# Substitutions in a nanobody against a dipteran sulfurtransferase

The nanobody covers a surface of a dipteran sulfurtransferase where helices flank exposed loops, presenting backbone groups, small nonpolar side chains and several charges. Computation, not experiment, supplies every structure here and decides whether a substitution strengthens, weakens or maintains predicted binding.

Target sequence: MATYEEVKDIPNHPEKYLFDVRNESELKETGVLPASINIPLSELEKALNLPEEDFAQTYGRVKPAVDAVLIFSCKAGGRAARAANLASTLGFTNAKAYAGSWTEWQAKQS

Starting nanobody: EVQLVESGGGLVQPGGSLRLSCAASGFPFSFYPMSWVRQAPGKGLEWIGRIPVQGTTNYNPSLESLVTISRDNSKNTLYLQMNSLRAEDTATYYCARNLGYYPSSSGIDGLDVWGQGTTVTVSS

Predicted starting complex, target first:
């Protein structure tokens, strides 16, 4: 599981991926995590199966290698845990969830 | 200190062209999407476009034919090329860092760091 401190440090780690699996309407309402990429959970399997060129075109960053550190976040951790499990079944060996997700992030900004 | 500094504004005649620059410092520039936004005198903010980390730049459809956004990650610099300028393009132009990325964002949502702006005046 990823910690608050690991997520906070993502902007300093270009080799790591922070995915927010909430829907865009949620992000527009609350804001986003720093250096995060939004892939709604319902789209995650399709996204992780895209060719590299199509992934980069859609999500604005090169597709992660299968051994890249992938951190998933959502509102409260449930979708993030499901996203990490899905990525693992697709062959991504370093997928993990930020269990506290947006709720923890927001609470710790004050 | 995260900082964005725009330059290249000034007086230009109608029909002219201008390239704005935005020098970034204090963060890993190449890992953030970046946006340009403008504000005409007495008007609200108007989003111009967003260049992702990799892939195709997203533009405000009403401006797409007039502007080109590019970046040089080796120089930590964002650019806005404007062509065929009109009096209505008179505005303060801001660069801004996108905090995160989502494909359908087309507004000022998620812009966390802003420059001070550079003023473009289109006048004969």
């Amino acid at each position: 599981m990823a910690t608050y401190e690991e997520v906070k440090d993502i902007p300093n780690h270009p080799e790591k991926y922070l995915f927010d699996v909430r829907n865009e309407s949620e992000l527009k309402e609350t804001g986003v995590l720093p250096a995060s990429i939004n892939i709604p959970l319902s789209e995650l399997e399709k996204a992780l199966n895209l060719p590299e060129e199509d992934f980069a075109q859609t999500y604005g960053r090169v597709k992660p290698a299968v051994d890249a550190v992938l951190i998933f976040s959502c509102k409260a951790g449930g979708r993030a845990a499901r996203a990490a499990n899905l990525a693992s079944t697709l062959g991504f060996t370093n997928a993990k969830a930020y269990a506290g997700s947006w709720t923890e992030w927001q609470a710790k900004q004050s | 200190e995260v900082q964005l500094v725009e330059s290249g504004g000034g007086l230009v005649q109608p029909g002219g062209s201008l390239r704005l620059s935005c020098a970034a410092s204090g963060f890993p520039f190449s890992f953030y999407p970046m946006s340009w936004v403008r504000q005409a005198p007495g008007k609200g903010l108007e989003w111009i476009g967003r260049i992702p980390v990799q892939g195709t730049t997203n533009y405000n459809p009403s401006l797409e034919s007039l502007v080109t956004i590019s970046r040089d990650n080796s120089k930590n610099t964002l650019y806005l090329q404007m062509n065929s300028l009109r009096a209505e393009d008179t505005a303060t132009y801001y660069c801004a860092r996108n905090l995160g990325y989502y494909p359908s964002s087309s507004g000022i949502d998620g812009l966390d760091v802003w420059g001070q702006g550079t003023t473009v005046t289109v006048s004969s």

Numbering is sequential along each chain and follows no antibody scheme. Each variant is made from, and compared with, the best design so far, called the parent sequence. Only a variant that ranks higher replaces it.

## Gly100→Arg

Gly100→Arg ranks lower than the parent sequence. This CDR3 glycine grazes target Val32, Leu33 and Ser36, and its neighbors, binder Leu99 and Tyr101, hydrogen-bond to the target backbone. The variant has no reliable pose, but a long side chain plausibly crowds this close approach.

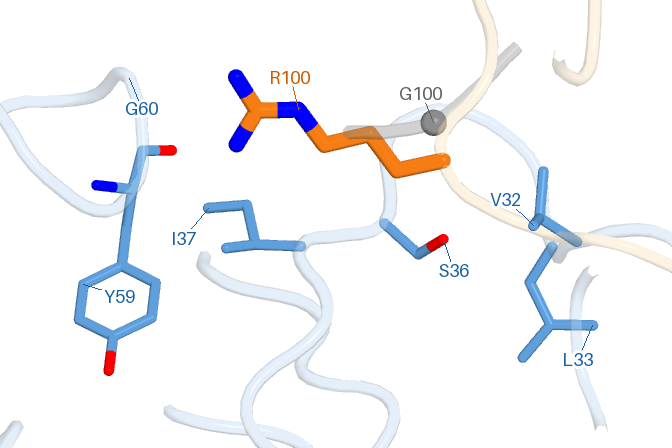
Gly100→Arg overlaid on the parent pose near target Val32, Leu33 and Ser36, with the old residue gray, the new orange and the target blue. These views use one predicted model apiece and draw its polar contacts as dashes; some don't hold up in repeat predictions, and the text doesn't count them.

## Pro52→Thr/Tyr102→Glu

Pro52→Thr/Tyr102→Glu also ranks lower. Pro52 in CDR2 rests against target Gly60, while Tyr102 in CDR3 covers target Glu24, Lys28, Val32 and Asn38. Glutamate gives up nonpolar surface and might repel Glu24, but the new pose is uncertain and neither substitution is isolated.

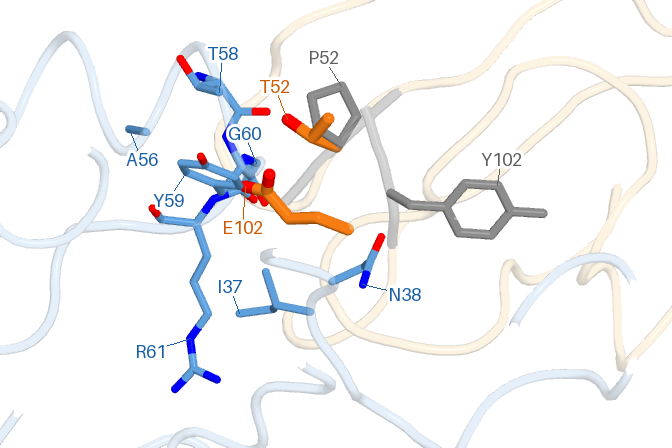
Pro52→Thr/Tyr102→Glu overlaid on the parent pose, with target Asn38, Tyr59 and Gly60.

## Gln54→Tyr

With Gln54→Tyr, the design ranks lower. The CDR2 glutamine hydrogen-bonds to the backbone of target Gly60 and Val62. A rigid aromatic ring may fit poorly beside this loop, although no dependable pose confirms that.

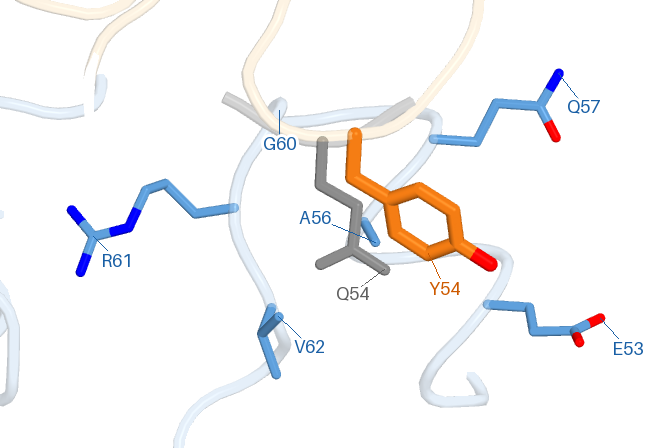
Gln54→Tyr beside target Gly60, Arg61 and Val62.

## Gln54→Gly/Gly100→Ala

Gln54→Gly/Gly100→Ala ranks about level with the parent sequence, which is retained. The pair removes a side chain beside target Val62 and adds a methyl group near target Val32 and Ser36. Small residues appear tolerable in this combination, though the variant's contacts cannot be assigned.

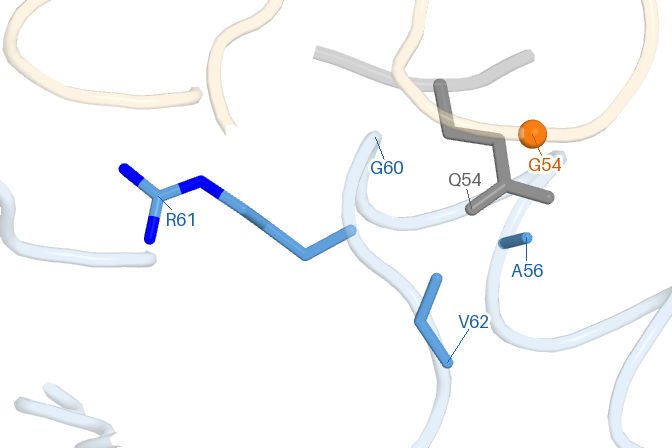
Gln54→Gly beside target Ala56, Gly60, Arg61 and Val62.

## Tyr102→Ile/Asp109→Trp

Tyr102→Ile/Asp109→Trp ranks far higher and becomes the parent sequence. In CDR3, Asp109 only brushes target Lys28, whereas tryptophan lies across Leu27, Lys28 and Val32. Binder Ile102 keeps the tyrosine's contacts with target Glu24 and Asn38 and exchanges Lys28 and Val32 for Leu27. Binder Pro103 also gains contact with Asn38. Together, the new side chains probably bury this partly nonpolar patch more completely.

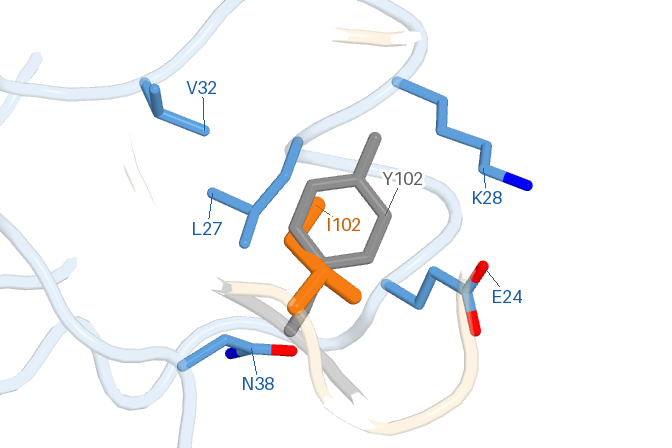
Tyr102→Ile among target Glu24, Leu27, Lys28, Val32 and Asn38.

## Ser104→Arg

Ser104→Arg leaves the ranking essentially unchanged and is not kept. The CDR3 serine's hydrogen bond to target Glu24 gives way to a salt bridge with target Glu43, apparently an even trade of polar contacts.

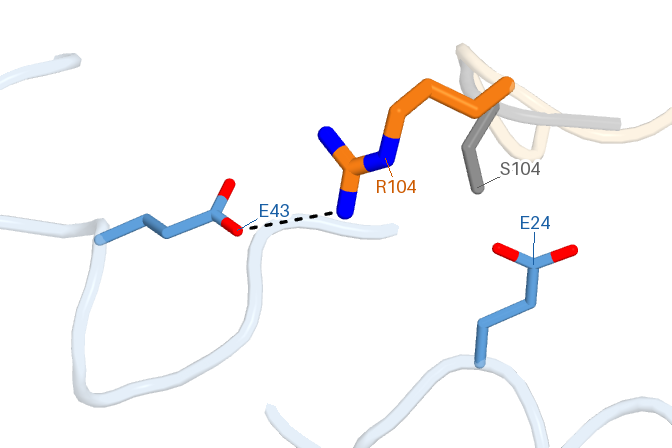
Ser104→Arg with target Glu24 and Glu43.

## Thr56→Tyr

The Thr56→Tyr variant ranks about the same, so threonine stays. This CDR2 residue hydrogen-bonds to Gln57 on a target helix. Tyrosine leans against the same glutamine and makes a hydrogen bond involving the backbone, but its extra bulk reaches no new partner.

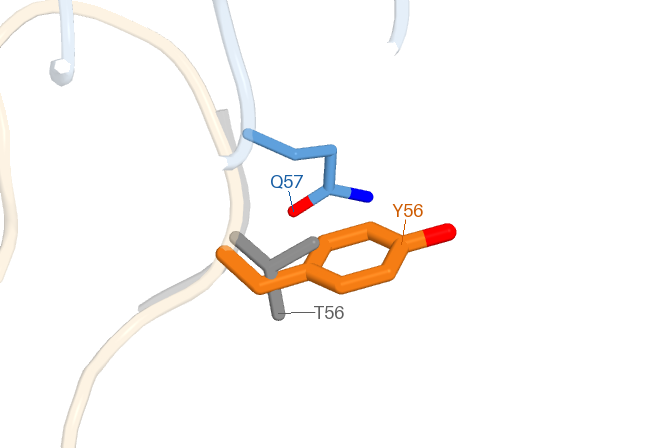
Thr56→Tyr beside target Gln57.

## Leu99→Tyr

Leu99→Tyr ranks far lower. The CDR3 leucine nestles against target Val32 and Pro34 while its backbone pairs with that of Ala35. The variant cannot be placed reliably. The longer, hydroxyl-tipped tyrosine may be unable to occupy this nonpolar spot without disturbing the backbone bond.

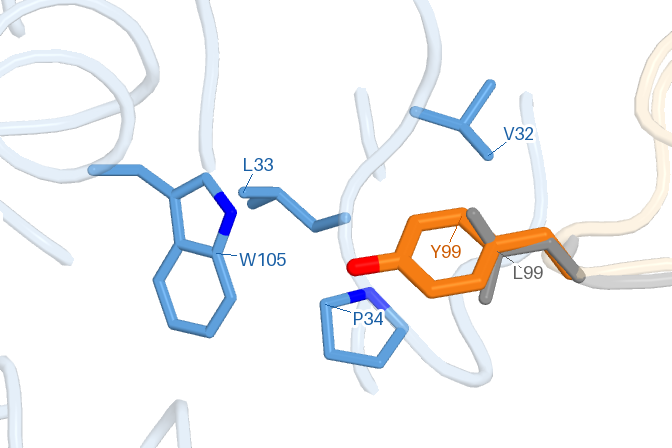
Leu99→Tyr near target Val32, Leu33, Pro34 and Trp105.

## Pro52→Gln/Gly100→Leu

The double variant Pro52→Gln/Gly100→Leu ranks far lower. It replaces the rigid ring against target Gly60 and adds bulk where glycine skims target Val32 and Ser36. Crowding at binder position 100 would agree with the arginine result, but the pose is unresolved and either substitution could be responsible.

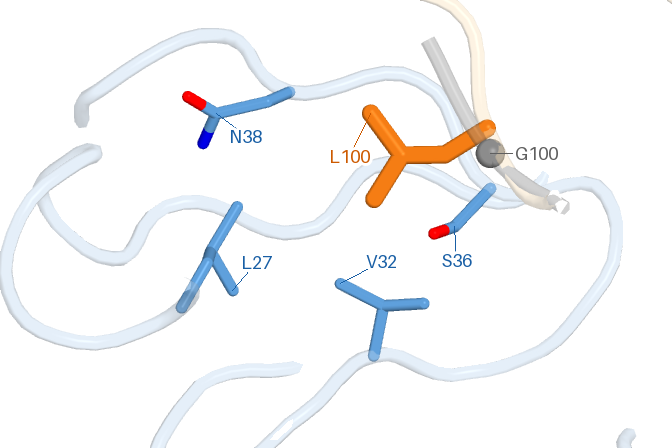
Gly100→Leu near target Leu27, Val32, Ser36 and Asn38.

## Trp109→Gln

After Trp109→Gln, the design ranks far lower. Tryptophan covers target Leu27, Lys28 and Val32, whereas glutamine finds no lasting partner and the nanobody shifts. Binder Phe31 leaves target Pro14 for Pro34 and Trp105, and binder Tyr32 meets target Val32. CDR2 loses the contact of Val53 with target Arg61 and the backbone bond of Gln54 to target Gly60. This single substitution suggests that the indole ring anchors the whole pose.

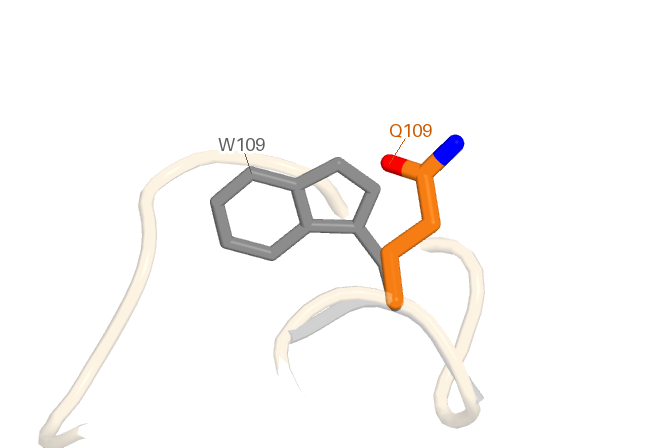
Trp109→Gln with the parent binder overlaid on the variant's pose and no target residue near enough to draw.

## Ile102→His

Ile102→His ranks far lower. Isoleucine fits against target Glu24, Leu27 and Asn38, and no trustworthy pose emerges with histidine. A flat, polar ring is probably a poor substitute for a branched hydrocarbon beside Leu27.

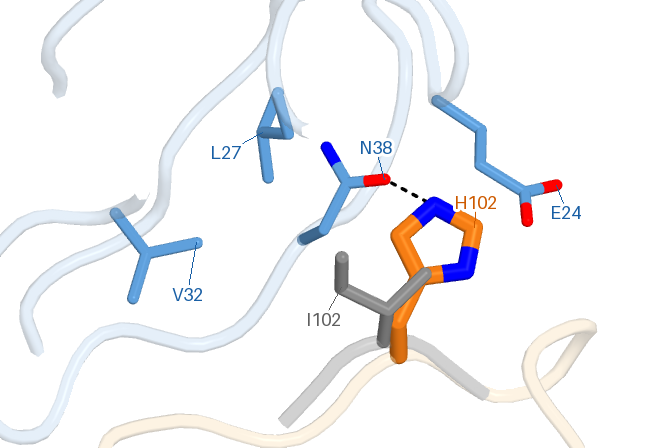
Ile102→His among target Glu24, Leu27, Val32 and Asn38.

## Pro103→Ser

The design carrying Pro103→Ser ranks much lower. The proline contacts target Asn38, Thr58 and Tyr59 and restricts the CDR3 backbone. Serine presumably sacrifices both packing and rigidity, although its own contacts are undetermined.

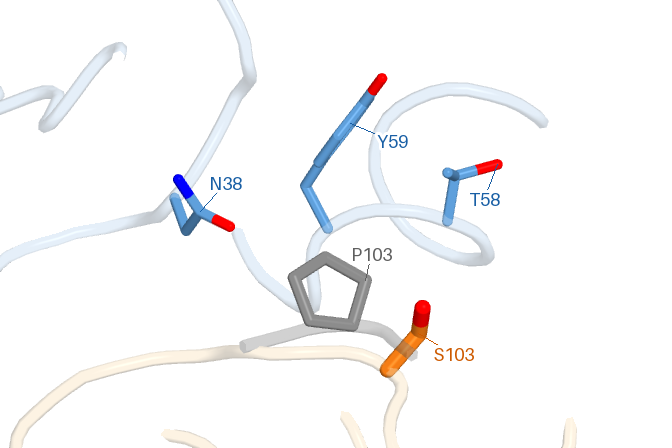
Pro103→Ser beside target Asn38, Thr58 and Tyr59.

## Pro52→Leu/Ser105→Trp

Pro52→Leu/Ser105→Trp ranks lower. Leucine preserves the contact with target Gly60, and the new CDR3 tryptophan lies against target Glu24 and Lys28, which serine scarcely reaches. However, binder Gln54 loses its backbone bond to Gly60, and binder Tyr101 its packing there. These losses may outweigh the added contact, but cannot be traced to either substitution alone.

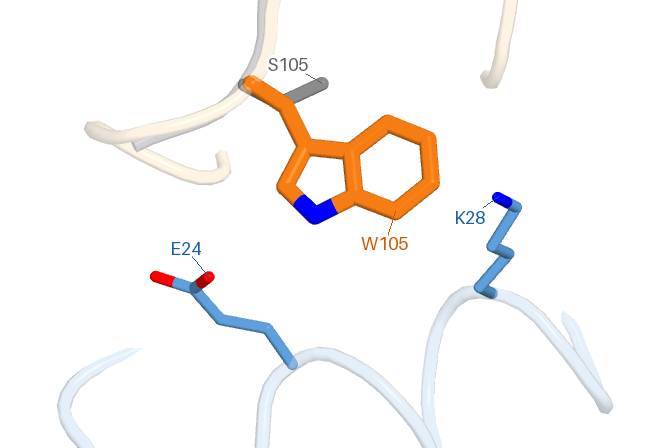
Ser105→Trp beside target Glu24 and Lys28.

## Gly100→Arg with Ile102 and Trp109 present

In the current parent sequence, Gly100→Arg ranks far lower. Glycine still makes only glancing contact with target Val32 and Ser36, and arginine again yields no credible pose. Sparse contacts evidently need not mean spare room.

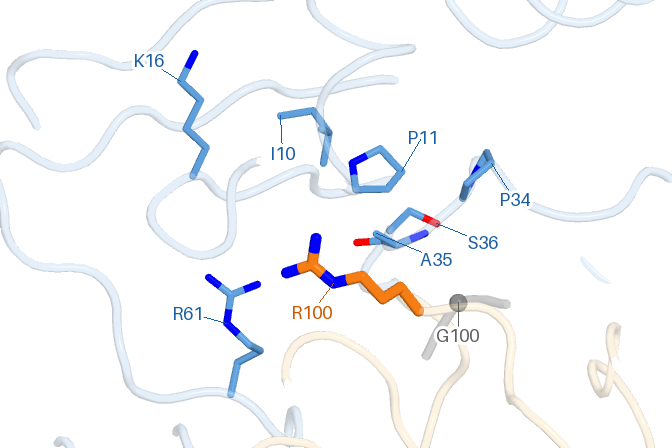
Gly100→Arg overlaid on the parent pose, with target Pro34, Ala35, Ser36 and Arg61.

## Ser105→Arg

Ser105→Arg ranks far lower. The serine sits at the fringe of target Glu24 and Lys28. Arginine could in principle pair with the former or be repelled by the latter; the result suggests repulsion or poor fit, but the pose is too uncertain to tell.

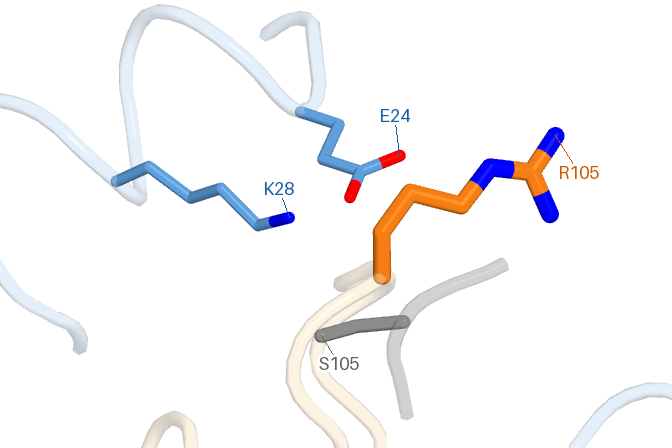
Ser105→Arg overlaid on the parent pose beside target Glu24 and Lys28.

## Ser105→Glu

Ser105→Glu ranks higher and is carried forward. Glutamate turns serine's marginal contact into a salt bridge with target Lys28, despite the like charge of target Glu24 nearby. Binder Ile102 loses contact with target Asn38, and binder Pro103 with target Thr58. Read alongside the arginine result, this suggests that Lys28 sets the charge preference here.

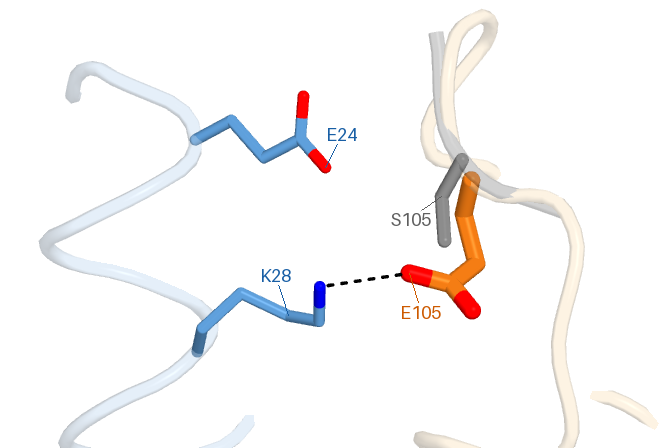
Ser105→Glu beside target Glu24 and Lys28.

## Gln54→Glu

Gln54→Glu ranks on a par with the parent sequence and is not adopted. Both residues bond backbone to backbone with target Gly60 and lie against Arg61 and Val62, while only glutamine touches Ala56. The added charge forms no salt bridge with Arg61, consistent with a position that works mainly through its backbone.

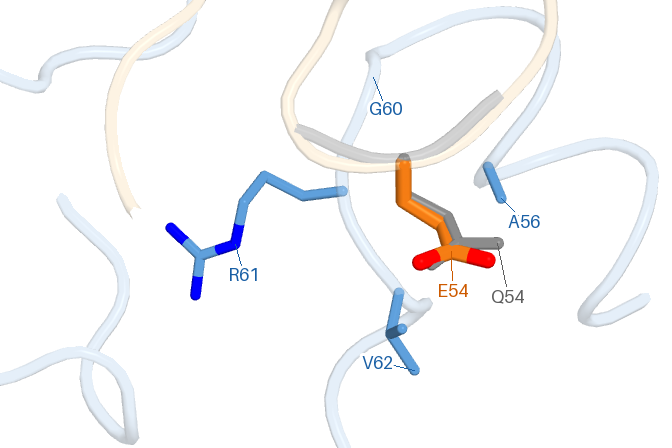
Gln54→Glu beside target Ala56, Gly60, Arg61 and Val62.

## Phe31→Met

Phe31→Met ranks far higher and enters the parent sequence. The CDR1 phenylalanine meets target Pro14, whereas methionine reaches both Pro11 and Pro14. Binder Pro28 and Tyr32 also gain contact with Pro11. The slimmer, flexible side chain probably lets CDR1 settle more closely over these nonpolar rings.

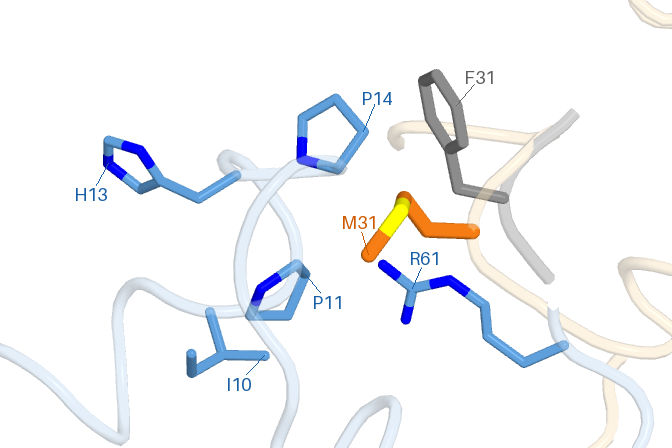
Phe31→Met near target Ile10, Pro11, His13 and Pro14.

## Phe31→Met/Tyr102→Ile/Ser105→Glu/Asp109→Trp

The best design overall carries these four substitutions, ranks far higher than the starting nanobody and has a confidently predicted interface.

Final sequence: EVQLVESGGGLVQPGGSLRLSCAASGFPFSMYPMSWVRQAPGKGLEWIGRIPVQGTTNYNPSLESLVTISRDNSKNTLYLQMNSLRAEDTATYYCARNLGYIPSESGIWGLDVWGQGTTVTVSS

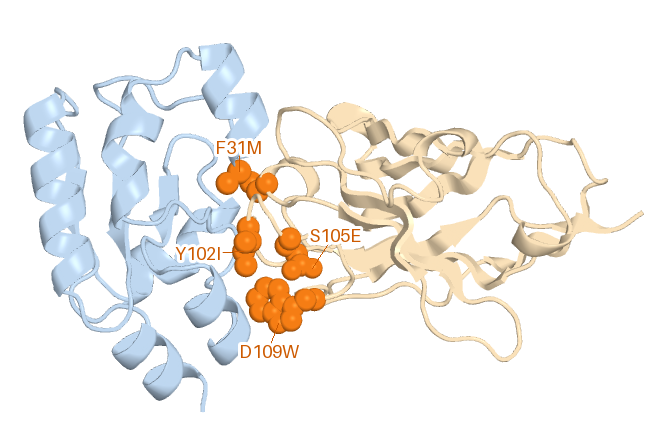
The whole final complex, with the target pale blue, the binder pale orange and side chains that differ from the start as orange spheres.

The predictions favor a binder that pairs with the backbone of the target's loops and covers the nonpolar patches beside them. Binder Val53 and Gln54 bond to target Gly60, binder Leu99 to target Ala35, and binder Tyr101 to target Ser36 and Asn38.

Around these bonds, the preferred binder side chains are tryptophan at 109 over target Leu27, Lys28 and Val32, branched hydrocarbons at 99 and 102, and proline at 103 against target Tyr59. Flexible methionine at 31 suits target Pro11 and Pro14, and glutamate at 105 complements target Lys28. Binder positions 54, 56 and 104 accept some variation without predicted gain.

The predictions disfavor large residues at binder position 100, tyrosine at 54 or 99, arginine at 105, and the polar replacements tried at 102, 103 and 109. Keeping binder Pro52 is the cautious choice, since every variant lacking it ranks lower, though each also carries a second substitution.